Target, an HTH hxlR-type domain-containing protein from Mycobacteriaceae: MFVAGRHVRSRPVRDVCALQAVLAIISNKWVPAVFEHLSGATELSYGDLYRRINGASRKMLSATLRNLVRDGLVQRSPRTGPPPQRVYYRLTNLGRSLVDSLDGLHAWADSHVHVIEAARQPRAD

Starting design, a 92-residue minibinder: NFERYFERLPGNRPEEFDRYADNFEDYFFDEYAADAPDDVLAALAAALDGDDDDDDDSEAARRFRRLFLRTFREQLEQYLEYYERQYLLQQQ

Here is the predicted structure of the unmutated complex.
């Protein structure tokens, strides 16, 4: 007969710190735009991204890319060839896997956001 | 004592210089834009488009423009040294 603690068969409460760290990364509004454009291409230069992402300042784009590289989600290509050596960005395998995971959340949001919005505004029905 | 081999390169290539300049702008903003205020970046962008704005520029904007020009010159010199080295390797 087991009595102490071992009768607990429920799953442990998850540590949400890891999830919160990832959510903080994607809460930057330029991160989804960077992911979208890098998902559609093999790699893009800084200038390519700047021209494609409407509304991002040079500072915001450069800071966003720097943070994504630091976090291992985007890779900055090594500098080769004649100066100035053009730099290209691409999703890493980790970044691609995060984008794939977010596609599931995106699909859920597309299917259910109207329910959430209706709940927020019950008197507007 | 190095000869100035870059003078023997096909030197009058305006379209190559334009490509260098475009690539340099990408390089420069990629390297430095995160650390500069938006108004300083806008002042540089306006100056690059030929707008007259140096009379109203802050000291930070003027320093950033000097950084741009110094970095442009340094990278151009490295570009020319790279091309000269490639020319020498072709003669082996």
């Amino acid at each position: 007969m087991f009595v102490a603690g071992r009768h607990v068969r429920s799953r442990p409460v998850r540590d949400v710190c890891a999830l919160q760290a990832v959510l903080a990364i994607i809460s930057n509004k330029w991160v989804p735009a960077v992911f979208e454009h890098l998902s559609g291409a093999t790699e893009l230069s800084y200038g390519d991204l700047y021209r494609r992402i409407n509304g991002a300042s040079r500072k915001m784009l450069s800071a966003t890319l720097r943070n994504l590289v630091r976090d291992g989600l985007v890779q900055r290509s090594p500098r080769t060839g004649p100066p100035p050596q053009r730099v290209y960005y691409r999703l890493t395998n980790l970044g691609r896997s995060l984008v794939d995971s977010l596609d599931g959340l995106h699909a859920w949001a597309d299917s259910h956001v109207h329910v959430i919005e209706a709940a927020r505004q019950p008197r507007a029905d | 004592n190095f000869e100035r081999y870059f003078e023997r390169l096909p030197g009058n290539r305006p379209e190559e210089f334009d490509r260098y300049a475009d690539n340099f702008e990408d390089y420069f903003f990629d390297e430095y834009a995160a650390d500069a205020p938006d108004d300083v970046l806008a002042a540089l962008a306006a100056a690059l488009d030929g707008d007259d704005d140096d009379d109203d520029d802050s000291e930070a904007a003027r320093r950033f423009r000097r950084l741009f020009l110094r970095t442009f010159r340094e990278q151009l010199e490295q570009y020319l040294e790279y091309y000269e080295r490639q020319y020498l390797l072709q003669q082996q």

The site on the target combines basic side chains (R58, K59, R66, R76, R86), the tyrosines Y46 and Y89, and a loop carrying P82, P83 and P84. Binder helix 2 lays acidic and aromatic residues across this surface, helix 3 meets target K59, and helix 4 rests against the prolines. All structures and binding outcomes described here come from computation, and none has been measured. Each round modifies the running best, initially the starting design.

Round 1 makes the change Q75→M in binder helix 4, where the glutamine lies against target P84. Against the running best, the change is predicted to leave binding about the same, and it is not kept. The methionine also touches P84, which suggests that this contact does not need an amide.

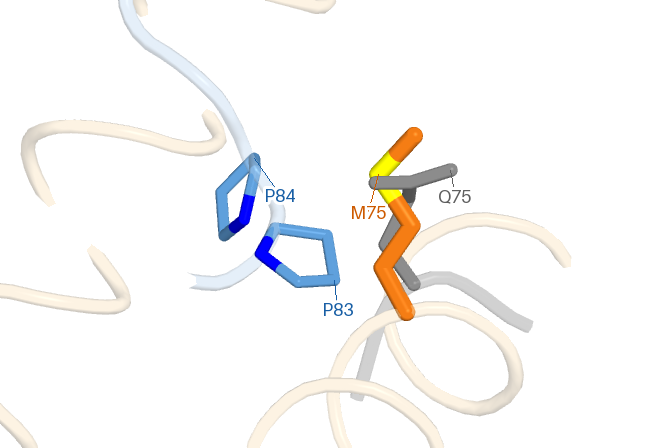
Q75→M near target P83 and P84, with the old side chain in gray, the new one in orange and target residues in blue. Throughout, dashed lines are the polar contacts of just the one model drawn; the text follows the consensus of the predictions, so the two can differ.

Round 2 combines Y20→I, F24→Y, A33→D and A34→H in helix 2. Both original rings touch target P84, binder A33 meets target R58, and binder A34 sits against target S62 and A63 while its backbone hydrogen-bonds to K59 and S62. In simulations of the complex, the variant binds far less favorably than the running best. No reliable pose emerges. Larger side chains may not fit where the alanines approach the target, but no single change can be blamed.

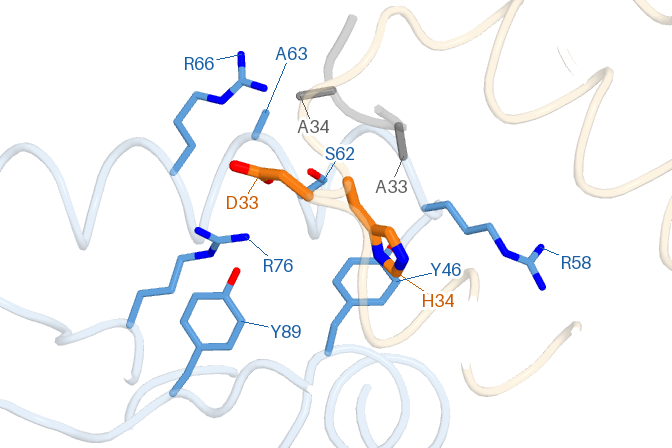
A34→H and A33→D, overlaid on the earlier pose, near target R58, S62, A63 and R66.

Round 3 pairs D30→E in helix 2 with L44→I in helix 3. Binder D30 touches target Y46, hydrogen-bonds to Y89 and forms a salt bridge with R76, whereas binder L44 has no steady target contact. The pair is predicted to destabilize the complex greatly and is discarded. The variant cannot be placed with confidence, so contacts do not show which change is responsible.

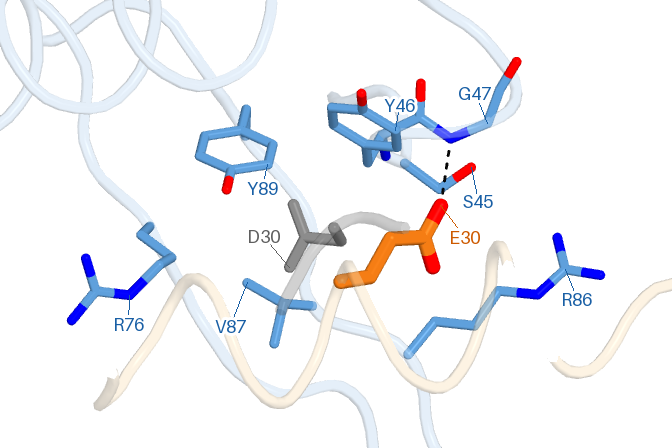
D30→E with target Y46, R76, V87 and Y89.

Round 4 tests D38→E in helix 3, where the aspartate rests against target K59. Predicted affinity increases, and this variant becomes the running best. The glutamate keeps the K59 contact and adds a hydrogen bond to target S57. Its extra methylene probably lets the same negative charge reach the serine hydroxyl.

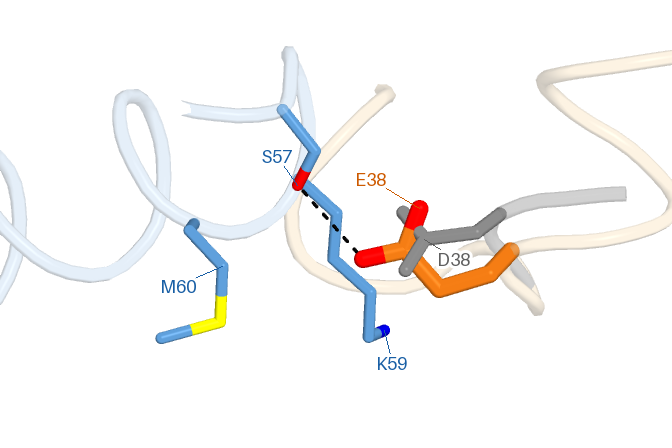
D38→E beside target S57, K59 and M60.

Round 5 combines D30→E with Y82→W in helix 4. Binder D30 engages target Y46, S62, R76 and Y89, and binder Y82 covers target G81, P82 and P83. The pair is predicted to give a better binder than the running best, and both changes are carried forward.

The glutamate loses a backbone hydrogen bond to target S62 but adds contact with V87 and a salt bridge to R79, while the tryptophan lies on target P82 and P83. Binder E25 and D26 also gain salt bridges to target R58 and R51, respectively. A longer acid or a broader ring against the prolines could each help, and this round does not separate them.

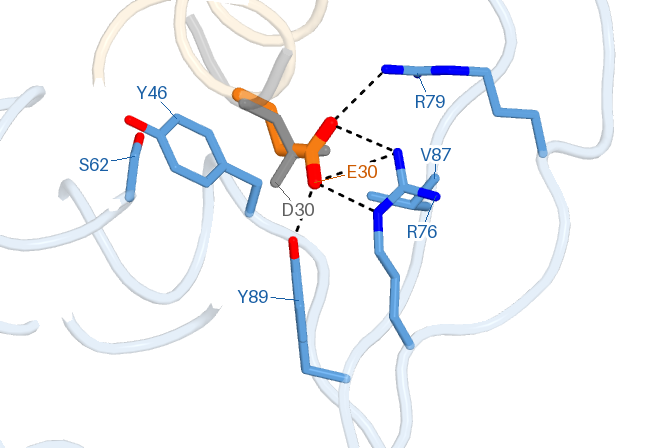
D30→E among target Y46, R76, R79, V87 and Y89.

Round 6 introduces A36→I in the loop after binder helix 2, where the alanine backbone hydrogen-bonds to target K59. The modelled variant binds less favorably than the running best and is dropped. The backbone bond persists, but binder D26 loses target G47 and trades its salt bridge with R51 for one with R86. A β-branched residue may strain the loop and shift the preceding helix.

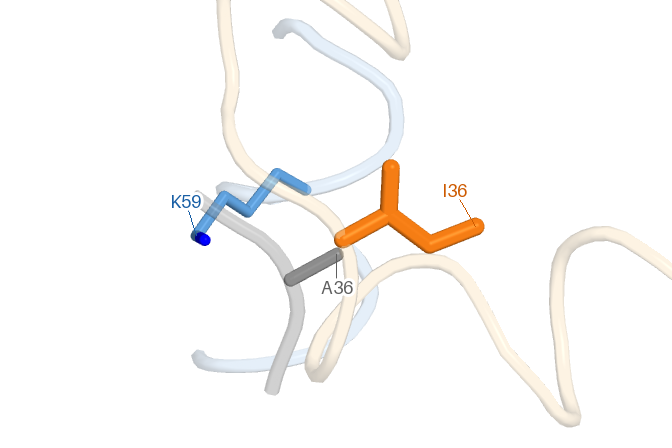
A36→I beside target K59.

Round 7 makes F29→M, E30→K, L41→M and Q75→R. On the target, the phenylalanine meets Y46, R58 and S62, the glutamate pairs with R76 and R79, the leucine touches K59 and the glutamine touches P84. The computed outcome is a greatly destabilized complex, with no dependable pose. Placing a lysine beside arginines is a plausible cause, although the other changes may contribute.

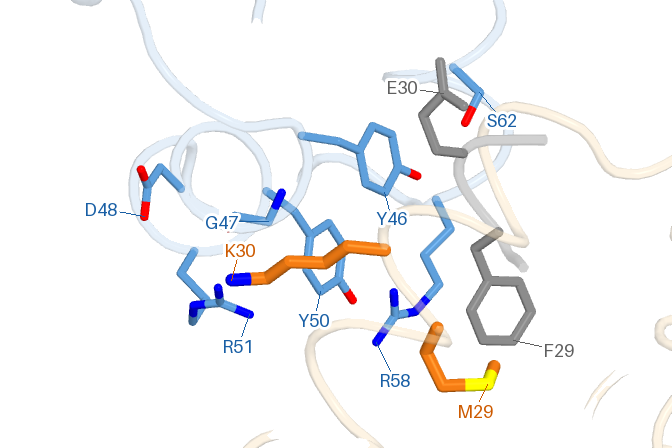
E30→K and F29→M, overlaid on the earlier pose, near target Y46, R51, R58 and S62.

Round 8 pairs A33→E in helix 2 with Y79→M in helix 4, replacing residues that touch target R58 and P83, respectively. Relative to the running best, predicted affinity decreases sharply, and the binder finds no well-defined placement. An acid near R58 looks complementary, but there may be room only for a small residue. Loss of the ring against the proline is another possible cause.

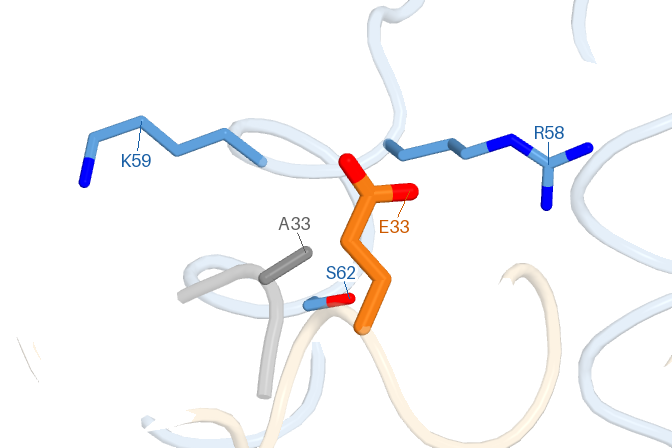
A33→E, overlaid on the earlier pose, near target R58, K59 and S62.

Round 9 tests N23→D in helix 2, where the asparagine touches target P84 and hydrogen-bonds to R86. Against the running best, the change is predicted to make a much poorer binder. The aspartate keeps P84 and forms a salt bridge with R86, but binder Y27, E30 and E31 lose interactions with target R79. Those losses may matter here, though they need not follow directly from the aspartate.

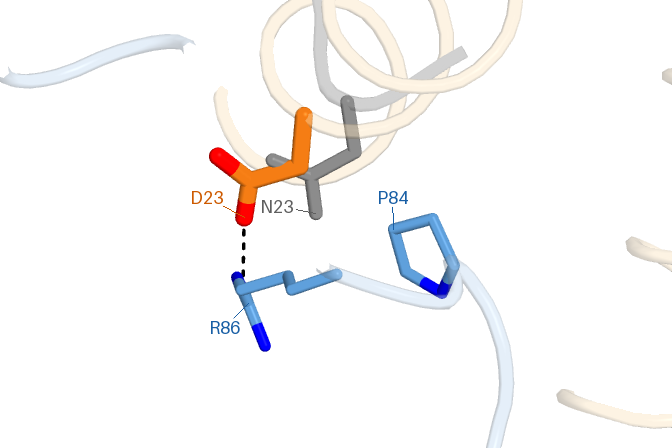
N23→D beside target P84 and R86.

Round 10 makes the reversion E30→D, shortening the acid that touches target Y46, V87 and Y89 and bridges R76 and R79. In simulations, the variant binds about as favorably as the running best, which retains E30. The aspartate gives up target V87 and R79 and regains the backbone bond to S62. Since either acid serves here, the gain in round 5 probably comes from Y82→W, and suspicion for round 3 shifts toward L44→I.

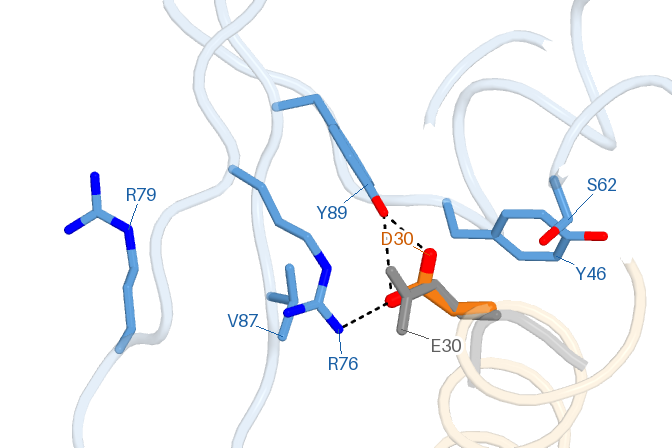
E30→D among target Y46, S62, R76, R79, V87 and Y89.

Round 11 combines N23→D with its neighbor F24→M. Both original residues touch target P84, and the asparagine also bonds to target R86. The pair is predicted to destabilize the complex and is not kept. Both new residues still meet P84, and the aspartate forms a salt bridge with R86, so the contacts do not explain the loss.

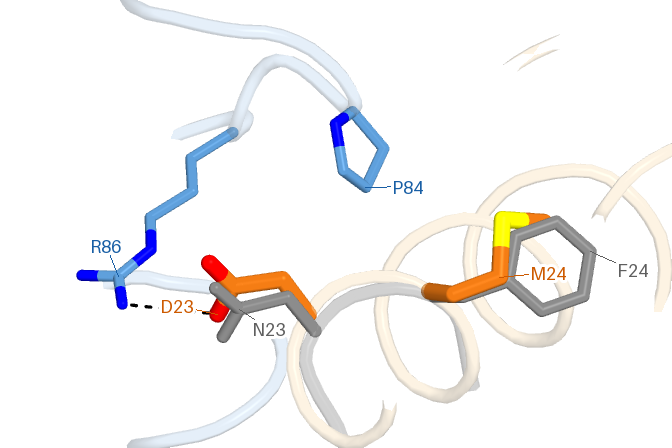
N23→D and F24→M beside target P84 and R86.

Round 12 joins Y27→W in helix 2 to A36→I. The tyrosine lies against target R79 and P84, and the alanine backbone bonds to target K59. Computed affinity decreases relative to the running best. The K59 bond remains, but the tryptophan touches only P84, and binder E25 loses its salt bridge to target R58. Because A36→I is unfavorable alone, the effect of the larger ring is uncertain.

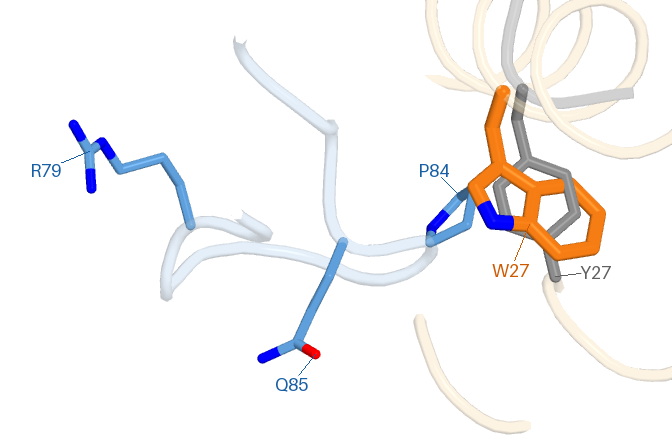
Y27→W near target R79, P84 and Q85.

Round 13 pairs N1→D, at a binder terminus with no steady target contact, with N23→D, where the asparagine meets target P84 and R86. The changes are predicted to leave binding essentially unchanged, and the running best stands. Binder D23 again touches P84 and pairs with R86, while D1 gains no partner. The contacts do not reveal why the large penalty of round 9 disappears.

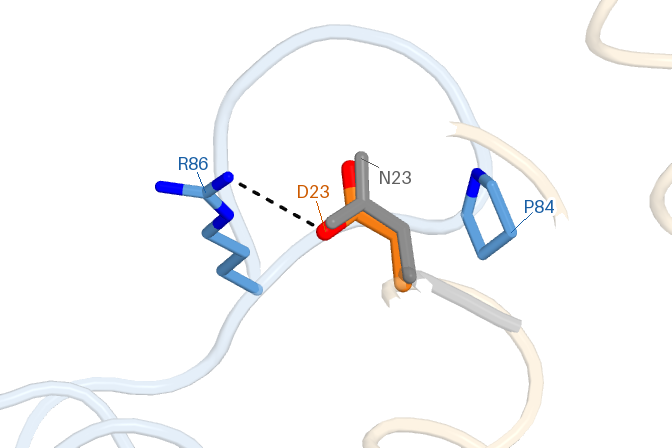
N23→D with target P84 and R86.

Round 14 makes E30→D, A33→L, A36→V and E38→N. Binder E30 engages the target patch around R76 and Y89, the alanines meet target R58 and K59, respectively, and binder E38 contacts target S57 and K59. The simulated variant binds far less favorably than the running best and has no trustworthy pose. As E30→D is tolerated alone, likelier causes are bulk at position 33, branching at 36 or loss of charge at 38.

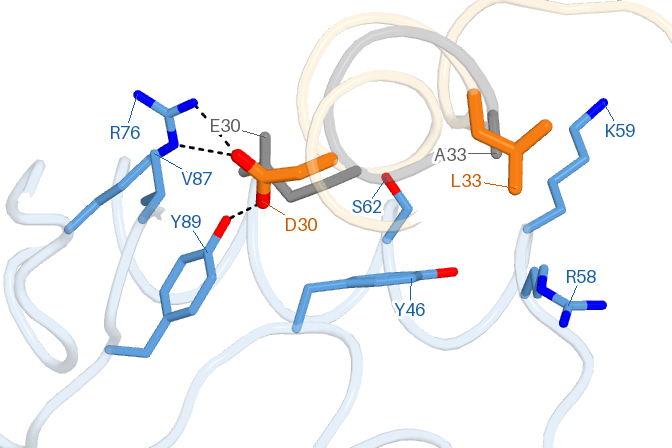
E30→D and A33→L near target Y46, R58, K59, R76 and Y89.

Round 15 combines A21→V and N23→D in helix 2 with Q78→A and Y83→R in helix 4. The asparagine meets target P84 and R86, the glutamine touches target P83, and binder A21 and Y83 have no lasting target contact. The set is predicted to stabilize the complex, and all four changes enter the running best.

The aspartate forms its salt bridge with target R86, the new alanine still reaches P83, and binder V21 and R83 gain no steady partner. Binder Y27 adds a backbone hydrogen bond to target R79, while binder E38 and Y79 lose target S57 and P83, respectively. These mixed shifts do not account for the gain, and no single change can be credited.

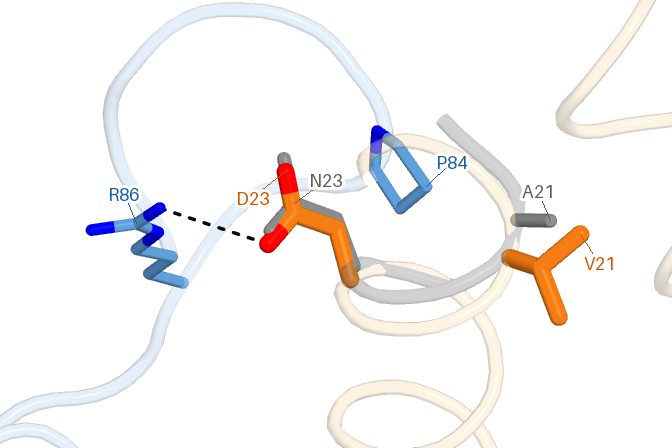
N23→D and A21→V with target P84 and R86.

Round 16 tests F24→M alone, replacing a helix 2 ring that now only grazes target P84. Predicted affinity decreases sharply against the running best. The methionine rests on P84, and binder F29 and Y79 regain target Y46 and P83, respectively, so the contacts offer no explanation. The ring may instead help support the binder's own fold.

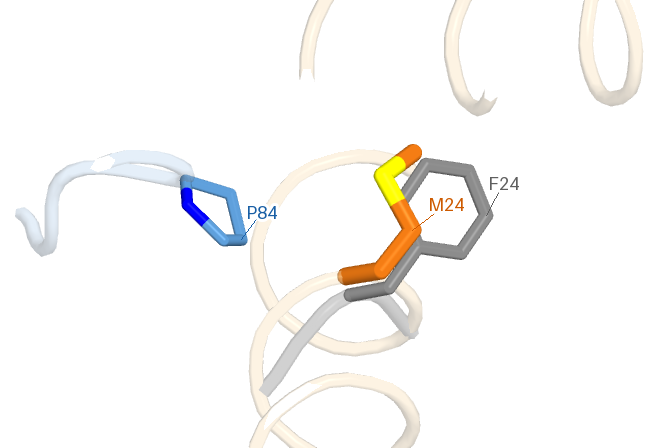
F24→M beside target P84.

Round 17 combines F24→M with A36→I, replacing the ring that skims target P84 and the alanine whose backbone bonds to target K59. The pair is predicted to give a poorer binder than the running best and is dropped. The methionine touches P84 and the K59 bond persists, but binder Y27 loses target R79 and binder D26 loses its salt bridge to target R58. Binder E38 regains target S57. The penalty is smaller than for F24→M alone, which suggests that the effects do not simply add.

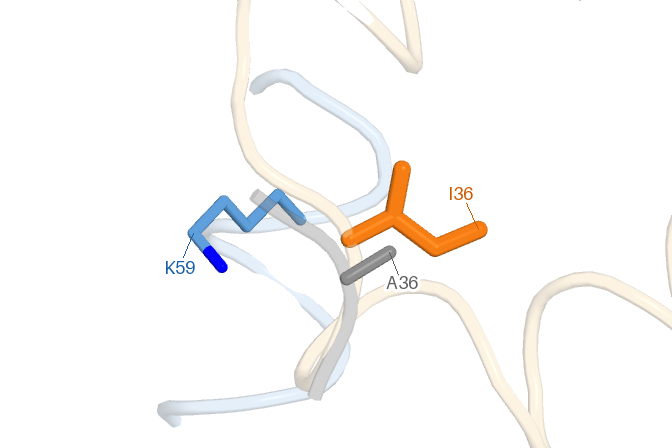
A36→I with target K59.

The best design overall comes from round 15 and is predicted to bind far better than the starting design. It carries A21→V, N23→D, D30→E, D38→E, Q78→A, Y82→W and Y83→R.

Final design: NFERYFERLPGNRPEEFDRYVDDFEDYFFEEYAADAPEDVLAALAAALDGDDDDDDDSEAARRFRRLFLRTFREQLEAYLEWRERQYLLQQQ

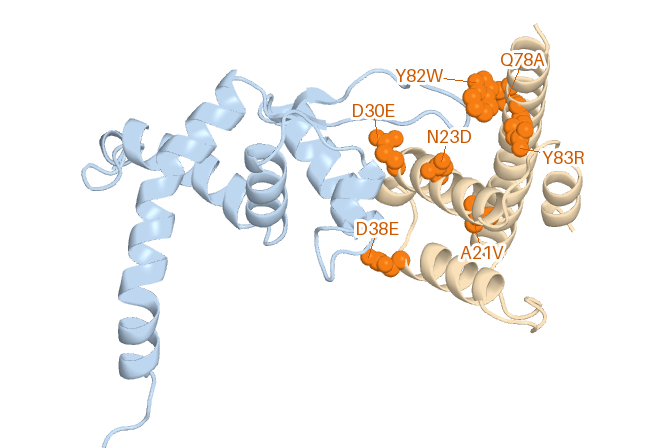
The final complex, with the target in pale blue, the binder in pale orange and side chains that differ from the start as orange spheres.

The predictions favor an acidic face on binder helix 2, with D23, E25, D26, E30, E31 and D35 meeting the target's arginines. Either acid serves at position 30, while the outcome with D23 varies with the accompanying changes. At binder position 38, beside target K59, glutamate is preferred to aspartate. Against the target's proline loop, the predictions favor rings, with binder Y20 and Y27 on P84 and binder W82 on P82 and P83.

They also favor keeping binder F24 and the alanines at 33, 34 and 36, although the evidence for 33 and 34 comes only from combined changes. The choices to avoid are methionine at 24, β-branching at 36 and, less certainly, larger residues at 33 and 34 or a positive charge at 30.